# Reading side-chain replacements in a minibinder against a Mimiviridae protein

The target is a NadR/Ttd14 AAA domain-containing protein from Mimiviridae, or possibly one domain of it: MKTYVINIIGQPGSGKTCLAALLFAHLKMKGYVVEYASEYAKTLIWQEKFDELNNQYHVTNSQYKLFKSMIGKVEFIITDGPVIHGLYYNRYNRDNVSDIFKTNEFILQCFSEFNNINIFLERGDFKYEQAGRQQTESEANLVGIILKKLLNDYGIDYKIFKLDGTDTSAVVEYIESIKNAN

The starting design is a 73-residue minibinder: SPPYIFSEIEIEIFEQGIKVMDERGPEKGAEMIKIVLKDNGVAKSDFREVAAINSPELAEEIESRPYIKELFQ

Predicted structure:
């Protein structure tokens, strides 16, 4: 069984987890064998394991192993924690303790082992909810723009979408077009 | 010397960095702008020239904020 990793890439607050949940439900209802792989870094935040969070090599390796455990067993792995996000945090998380160059190459190597479908989720036209957030809207937007720059710099293809309520038809059509072309 | 030509994405980074200056202070907003300039081999003191070459809108935003001149010396 050929497995594709559906990477939902985007800035904080773009709706990545929401899109992941919608795609999981809709693809499963269409009869695909699908699994959701959660973002490992978010688990570390909830557990307050900041020493582990600040080791990007470790975070990437753990996320990679989760994906690898499902390869060949499902048609799609849907994730809001793509390993390629590590390109951003490895370089720009000031608390990161891993070797930047070695970890950067490791991230790219891990990414290259999978059949990736890359969805860049831009924030829609909804208002930015500042309450309870440490980042401003402009700071979150900056993360998104830097992510695009990183993807472009490494020649990683992606397609841009925005959430359209619960309608995932455009995203599903894109996913199916890639699966059917291979 | 070659002109200071930056991609649309790099110009967007500069624009958002300036907005972060308004929200969180000049030094905080300048952080990523300085990194992008350095990665392209461009001295931070040339930021105003880069803006003028790449985007009239960006140049106008920079000129409206006198503190940027000192910040990028």

The site is mostly helical. The target's hydrophobic Leu142, Ile145 and Ile146, together with Tyr92, lie among its charged Arg91, Arg94, Glu139, Lys148 and Lys149. The binder's first helix runs along the target from Thr136 to Lys149, and its second helix reaches target Arg91, Tyr92 and Arg94.

All structures here are computer models, and every effect on binding is predicted from them rather than measured. Each design applies its replacements to the best one so far, called the working design, and is compared with it.

## 1. Ile9→Trp and Gln16→Pro

With Ile9→Trp and Gln16→Pro, the design scores far below the start. In the binder's first helix, Ile9 originally rests against target Lys148 and Lys149, and Gln16 against target Asn141, Leu142 and Ile145. The variant cannot be placed reliably on the target, so its contacts are unknown. Proline may distort the helix and tryptophan may be too bulky, but their effects cannot be separated here.

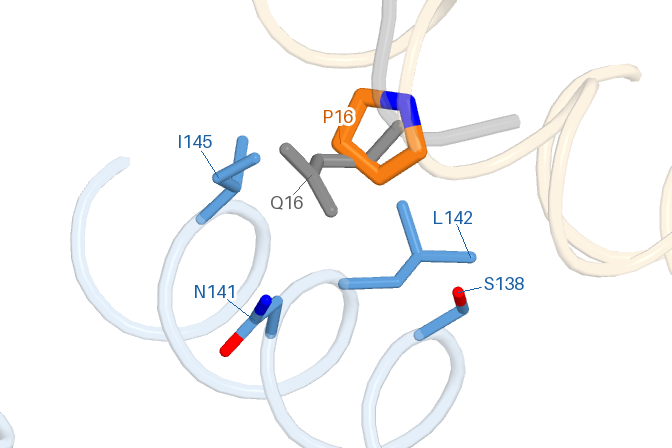
Gln16→Pro, with the old side chain in gray, the new one in orange, and target Ser138, Asn141, Leu142 and Ile145 in blue. Dashes in these pictures mark polar contacts in a single prediction; only those that persist from model to model count as bonds in the text.

## 2. Met32→Asp

Met32→Asp is predicted to improve binding greatly, and this becomes the working design. From the second helix, aspartate keeps methionine's contacts with target Tyr92, Leu142 and Ile146 and adds a salt bridge to target Arg94. Elsewhere, binder Gln16 gains a hydrogen bond to the backbone of target Ser138. A shorter side chain may let the helices settle better, with the charge pair as a possible further benefit.

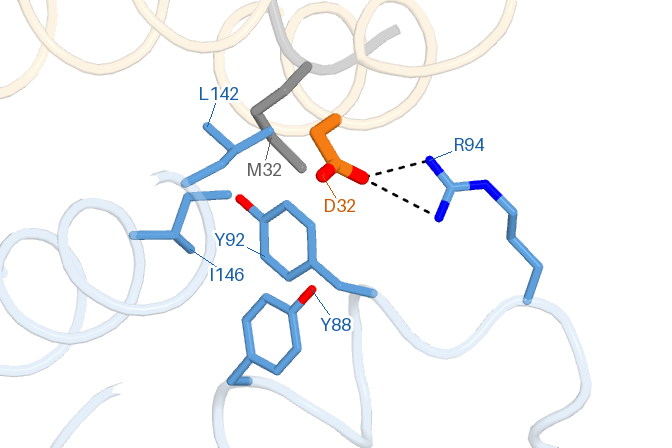
Met32→Asp among target Tyr92, Arg94, Leu142 and Ile146.

## 3. Ile9→Leu, Glu12→Met, Arg24→Tyr and Ile35→Trp

Together, Ile9→Leu, Glu12→Met, Arg24→Tyr and Ile35→Trp are predicted to be severely damaging. Beforehand, binder Ile9 meets target Lys149, Glu12 meets target Ile145, Arg24 pairs with target Glu139, and Ile35 lies against target Arg91 and Tyr92. No trustworthy arrangement of the new complex emerges. Crowding by tryptophan is plausible, although any of the replacements could contribute.

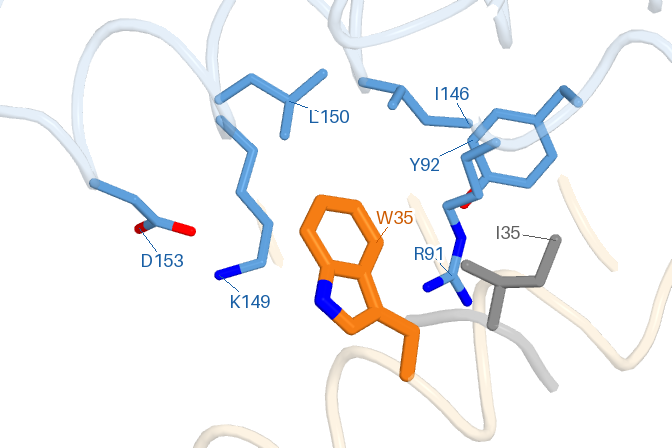
Ile35→Trp near target Arg91, Tyr92, Ile146 and Lys149.

## 4. Arg24→Ser and Asp32→Pro

Combining Arg24→Ser with Asp32→Pro scores above the working design, and both are carried forward. Binder Ser24 still touches target Glu139, and binder Pro32 still touches target Tyr92 and Leu142, but both positions give up their salt bridges. Binder Lys28 now pairs with Glu139, which may compensate. Proline is compact and sits early in the second helix, where it is generally easier to accommodate than in the middle. Neither replacement can be credited alone.

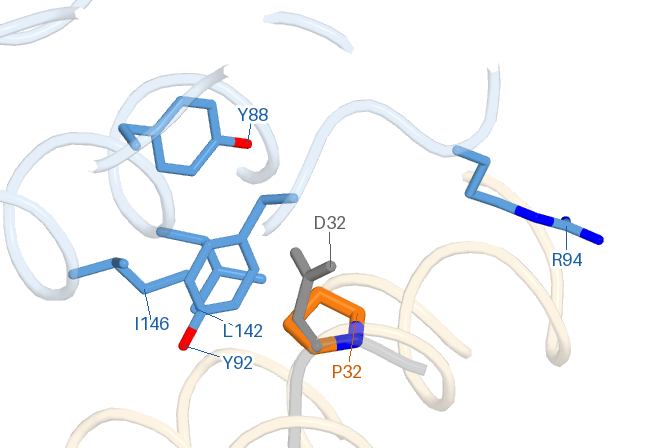
Asp32→Pro beside target Tyr92, Arg94, Leu142 and Ile146.

## 5. Pro56→Lys

Pro56→Lys is predicted to be tolerated, scoring about level with the working design, and is not kept. This position is in the binder's fourth helix, where neither residue makes lasting contact with the target. The added charge presumably has no partner across the interface.

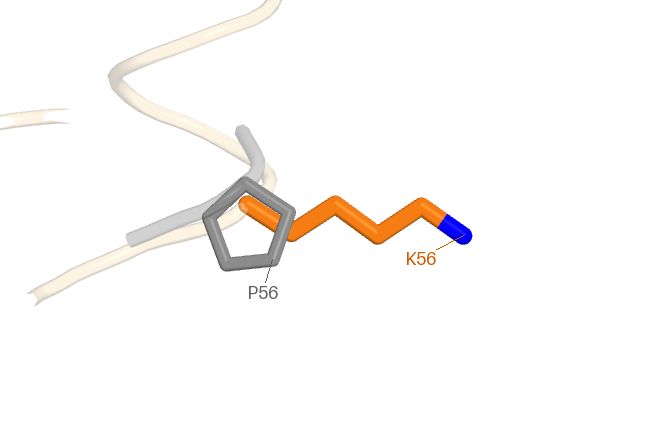
Pro56→Lys, with no target residue near enough to be drawn.

## 6. Ser24→Gln and Val42→Ile

The design carrying Ser24→Gln and Val42→Ile scores below the working design. Glutamine touches target Glu139 just as serine does, while binder position 42, in a loop, has no stable target contact with either side chain. The contacts do not explain the decline.

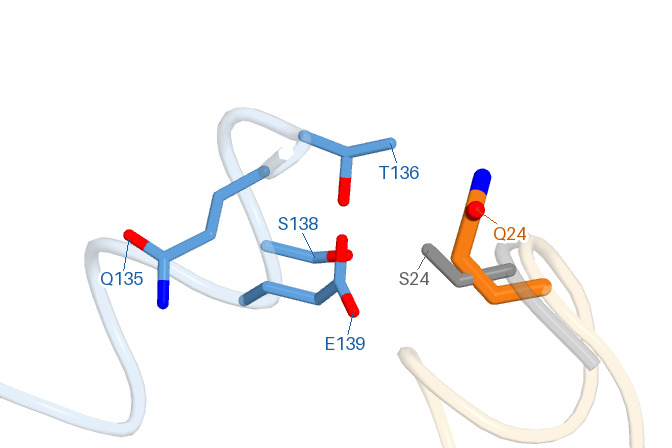
Ser24→Gln near target Gln135, Thr136, Ser138 and Glu139.

## 7. Glu12→Arg, Ile13→Met, Ile35→Leu and Asp39→Thr

Glu12→Arg, Ile13→Met, Ile35→Leu and Asp39→Thr are jointly predicted to impair binding sharply. Where binder Glu12 lay against target Ile145, arginine brings a positive charge close to target Lys148. Binder Thr39 loses aspartate's salt bridge to target Arg91, and binder Met13 loses contact with target Lys149. Leucine at 35 keeps the same partners. A new repulsion and a lost attraction are likely causes, though neither is isolated here.

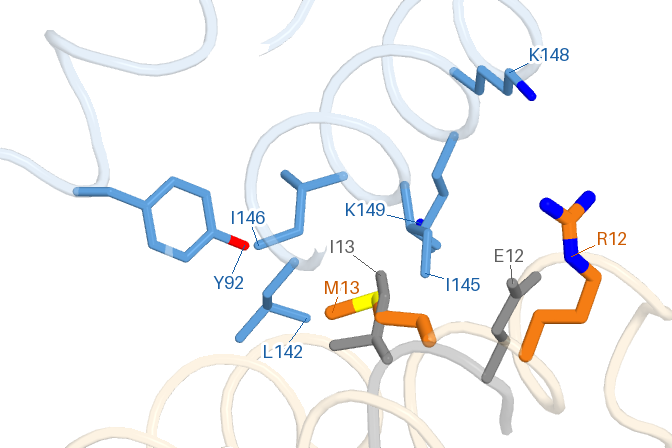
Ile13→Met and Glu12→Arg facing target Ile145, Ile146, Lys148 and Lys149.

## 8. Gln16→Arg

Gln16→Arg scores below the working design. Arginine still lies across target Asn141, Leu142 and Ile145, but glutamine's hydrogen bond to the backbone of target Ser138 disappears. Although arginine can donate hydrogen bonds, its length may put the donor groups in the wrong place.

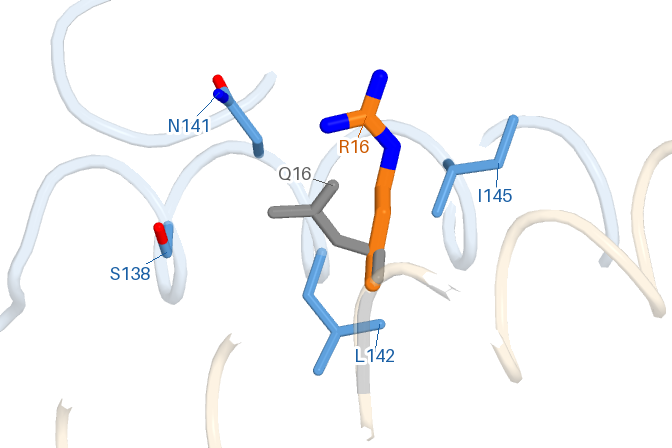
Gln16→Arg alongside target Ser138, Asn141, Leu142 and Ile145.

## 9. Glu10→Ser

Glu10→Ser leaves predicted binding about the same, so the working design keeps glutamate. In the first helix, the long glutamate leans on target Lys149, whereas serine only grazes it. That contact appears to contribute little: an acid beside a lysine is not automatically an important pair.

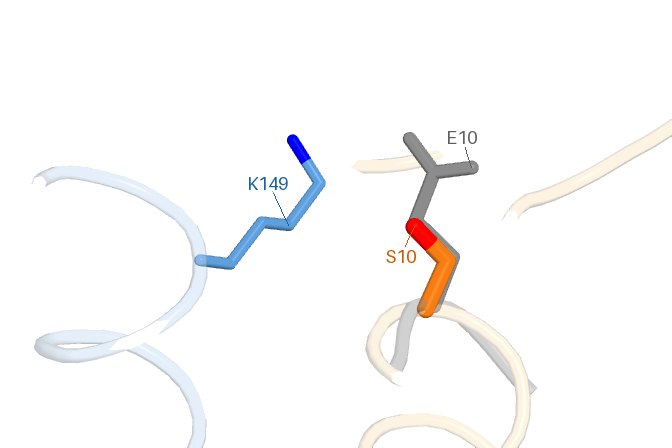
Glu10→Ser next to target Lys149.

## 10. Gln16→Phe

Gln16→Phe is predicted to be highly damaging. The ring retains contact with target Asn141, Leu142 and Ile145 but cannot hydrogen bond to the backbone of target Ser138, and binder Ile9 loses a contact with target Ile145. Arginine and phenylalanine both forfeit the same bond, suggesting that it matters. The rigid ring may also be harder to fit.

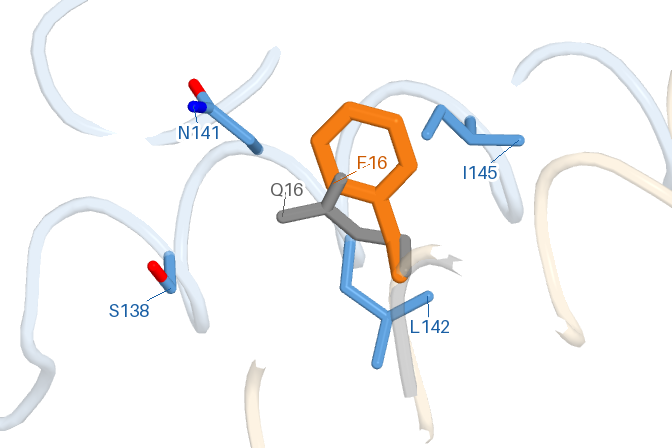
Gln16→Phe with target Ser138, Asn141, Leu142 and Ile145.

## 11. Glu15→Leu, Asn40→Ile, Val42→Ile and Asn54→Ser

The combination of Glu15→Leu, Asn40→Ile, Val42→Ile and Asn54→Ser is predicted to be advantageous, and all four enter the working design. Only Ile40, in the binder's second helix, reaches the target, faintly brushing its Lys149. Binder positions 15 in the first helix, 42 in the loop and 54 in the third helix have no persistent target contact before or after.

Binder residues 9, 10 and 24 actually lose some packing, so the contacts do not account for the gain. An effect on the binder's own structure is possible. Val42→Ile also appears in design 6, with the opposite outcome, which shows how little a group's result says about one member.

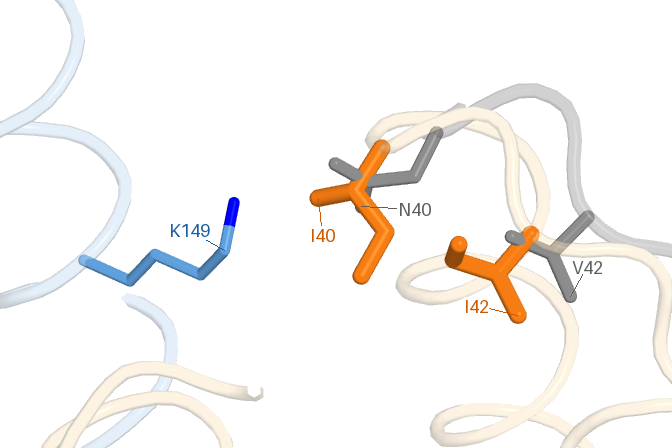
Asn40→Ile and Val42→Ile, shown with target Lys149.

## 12. Val36→Glu

Val36→Glu scores far below the working design. Valine in the second helix sits against target Lys149, and glutamate keeps that contact while adding a salt bridge to it. However, neighbouring binder Ile35 loses contact with target Arg91. The bridge may not repay the cost of stripping water from a carboxylate and disturbing a snug nonpolar fit.

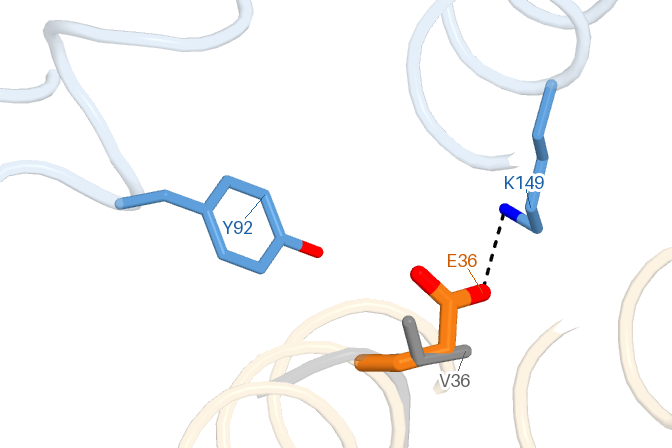
Val36→Glu near target Tyr92 and Lys149.

## 13. Val20→Ile and Val36→Leu

Val20→Ile with Val36→Leu is predicted to impair binding. Both positions keep their target partners: Ser138, Glu139 and Leu142 for binder residue 20, and Lys149 for binder residue 36. The first helix gains some packing elsewhere, but its Gln16 loses touch with target Asn141. The extra carbon at either position may nudge the helices out of their preferred placement.

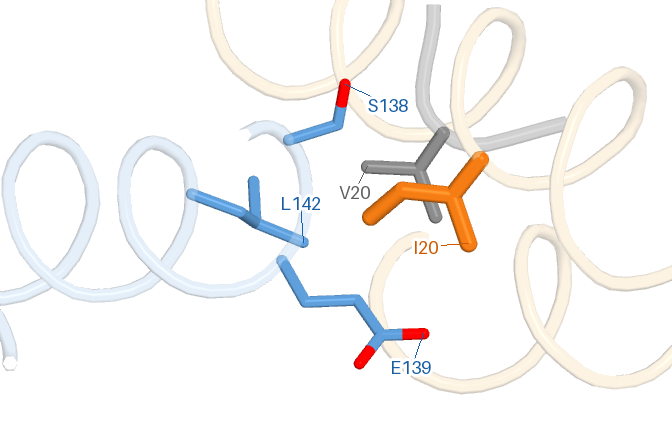
Val20→Ile opposite target Ser138, Glu139 and Leu142.

## 14. Asp39→Leu

A large loss of binding is predicted for Asp39→Leu. Leucine still reaches target Arg91 from the second helix, but cannot form aspartate's salt bridge. A new bridge between binder Glu10 and target Lys149 does not make up the difference. Along with the threonine in design 7, this suggests that Arg91 needs an acidic partner here.

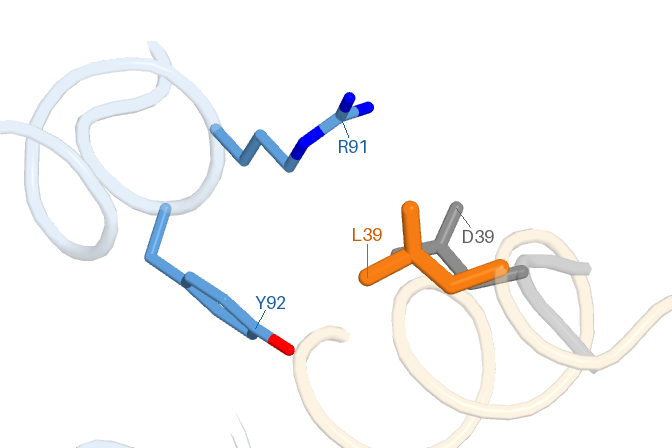
Asp39→Leu beside target Arg91 and Tyr92.

## 15. Ile9→Trp

On its own, Ile9→Trp scores far below the working design. Tryptophan keeps isoleucine's contacts with target Lys148 and Lys149 and spreads to target Ile145 and Asn152. Meanwhile, binder Ser24 loses a hydrogen bond to target Glu139, and binder Val36 parts from target Lys149. The large ring probably shifts the binder, gaining local contact at the expense of the wider fit.

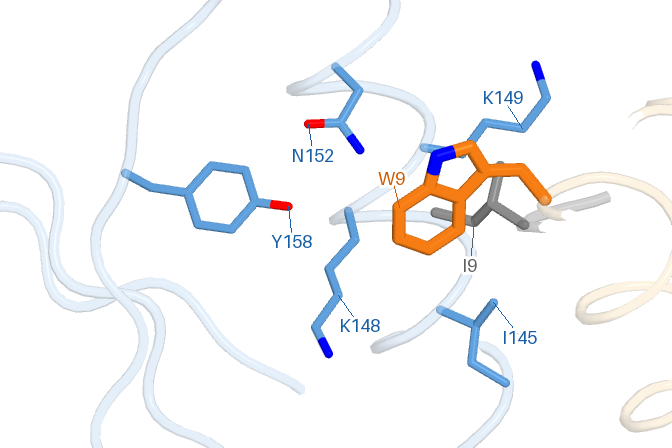
Ile9→Trp among target Ile145, Lys148, Lys149 and Asn152.

## 16. Lys28→Arg

Lys28→Arg is predicted to be tolerated, with no clear gain, so lysine stays. From the second helix, either side chain lies against target Glu139 and forms a salt bridge with it. The positive charge seems to matter more than the group that carries it.

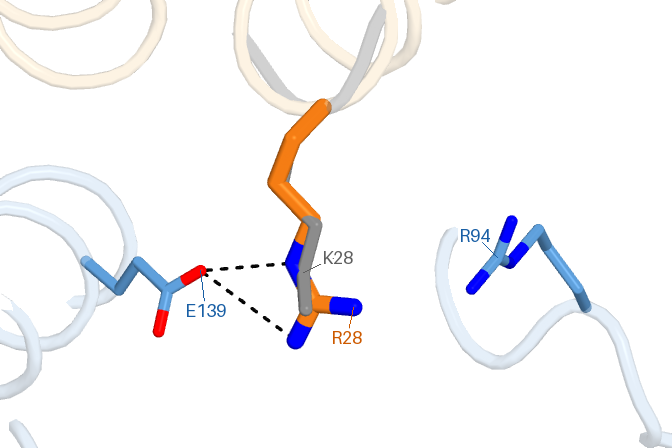
Lys28→Arg near target Arg94 and Glu139.

## 17. Ile13→Asn and Lys28→Glu

Ile13→Asn plus Lys28→Glu is predicted to impair binding severely. Binder Ile13 nestles against target Ile145, Ile146 and Lys149, whereas polar asparagine only skims the hydrophobic patch. At position 28, attraction to target Glu139 becomes a meeting of like charges. The new glutamate pairs with target Arg94, but binder Glu31 loses its own bridge to that residue. Either replacement could plausibly explain the loss.

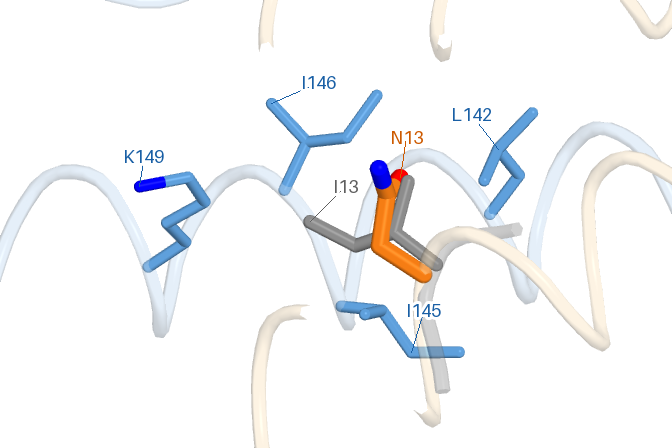
Ile13→Asn facing target Leu142, Ile145, Ile146 and Lys149.

## What this target wants from a binder

The best overall is design 11, which scores far above the start. It carries Glu15→Leu, Arg24→Ser, Met32→Pro, Asn40→Ile, Val42→Ile and Asn54→Ser, and its interface is modelled with confidence.

Its sequence is: SPPYIFSEIEIEIFLQGIKVMDESGPEKGAEPIKIVLKDIGIAKSDFREVAAISSPELAEEIESRPYIKELFQ

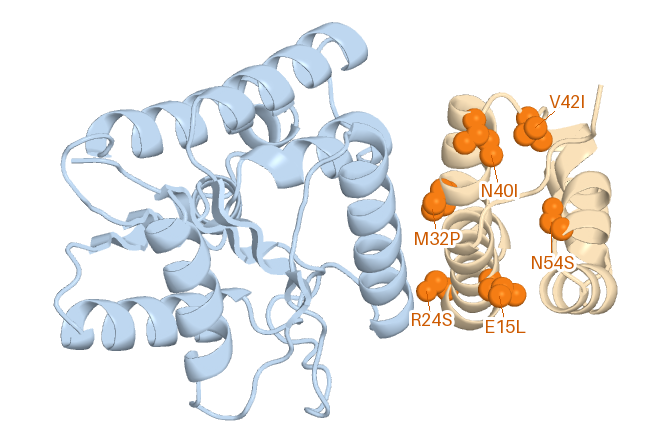
The whole final complex, with the target in pale blue, the binder in pale orange, and side chains that differ from the start as orange spheres.

The predictions favor modestly sized, branched hydrophobic side chains along the interface. Binder Ile13 covers target Ile145 and Ile146, Val20 meets target Leu142, Ile9 and Val36 touch target Lys149, and Ile35 rests on target Arg91 and Tyr92. At binder position 32, the higher-scoring designs carry a compact aspartate or proline in place of methionine.

Around this core, they favor well-placed polar partners: binder Gln16 for the backbone of target Ser138, an acid at 39 for target Arg91, and lysine or arginine at 28 for target Glu139. Binder Ser24 also hydrogen bonds to Glu139, and binder Glu31 pairs with target Arg94, though neither is varied alone. Binder positions 10 and 56 tolerate the replacements tried.

The predictions argue against tryptophan at 9, arginine or phenylalanine at 16, glutamate at 36 and removal of the charge at 39. Less directly, combined replacements caution against a polar residue at 13, enlarging the valines at 20 and 36 together, and placing like charges beside target Glu139 or Lys148. An added contact or salt bridge seems to count for little when it disturbs the fit elsewhere.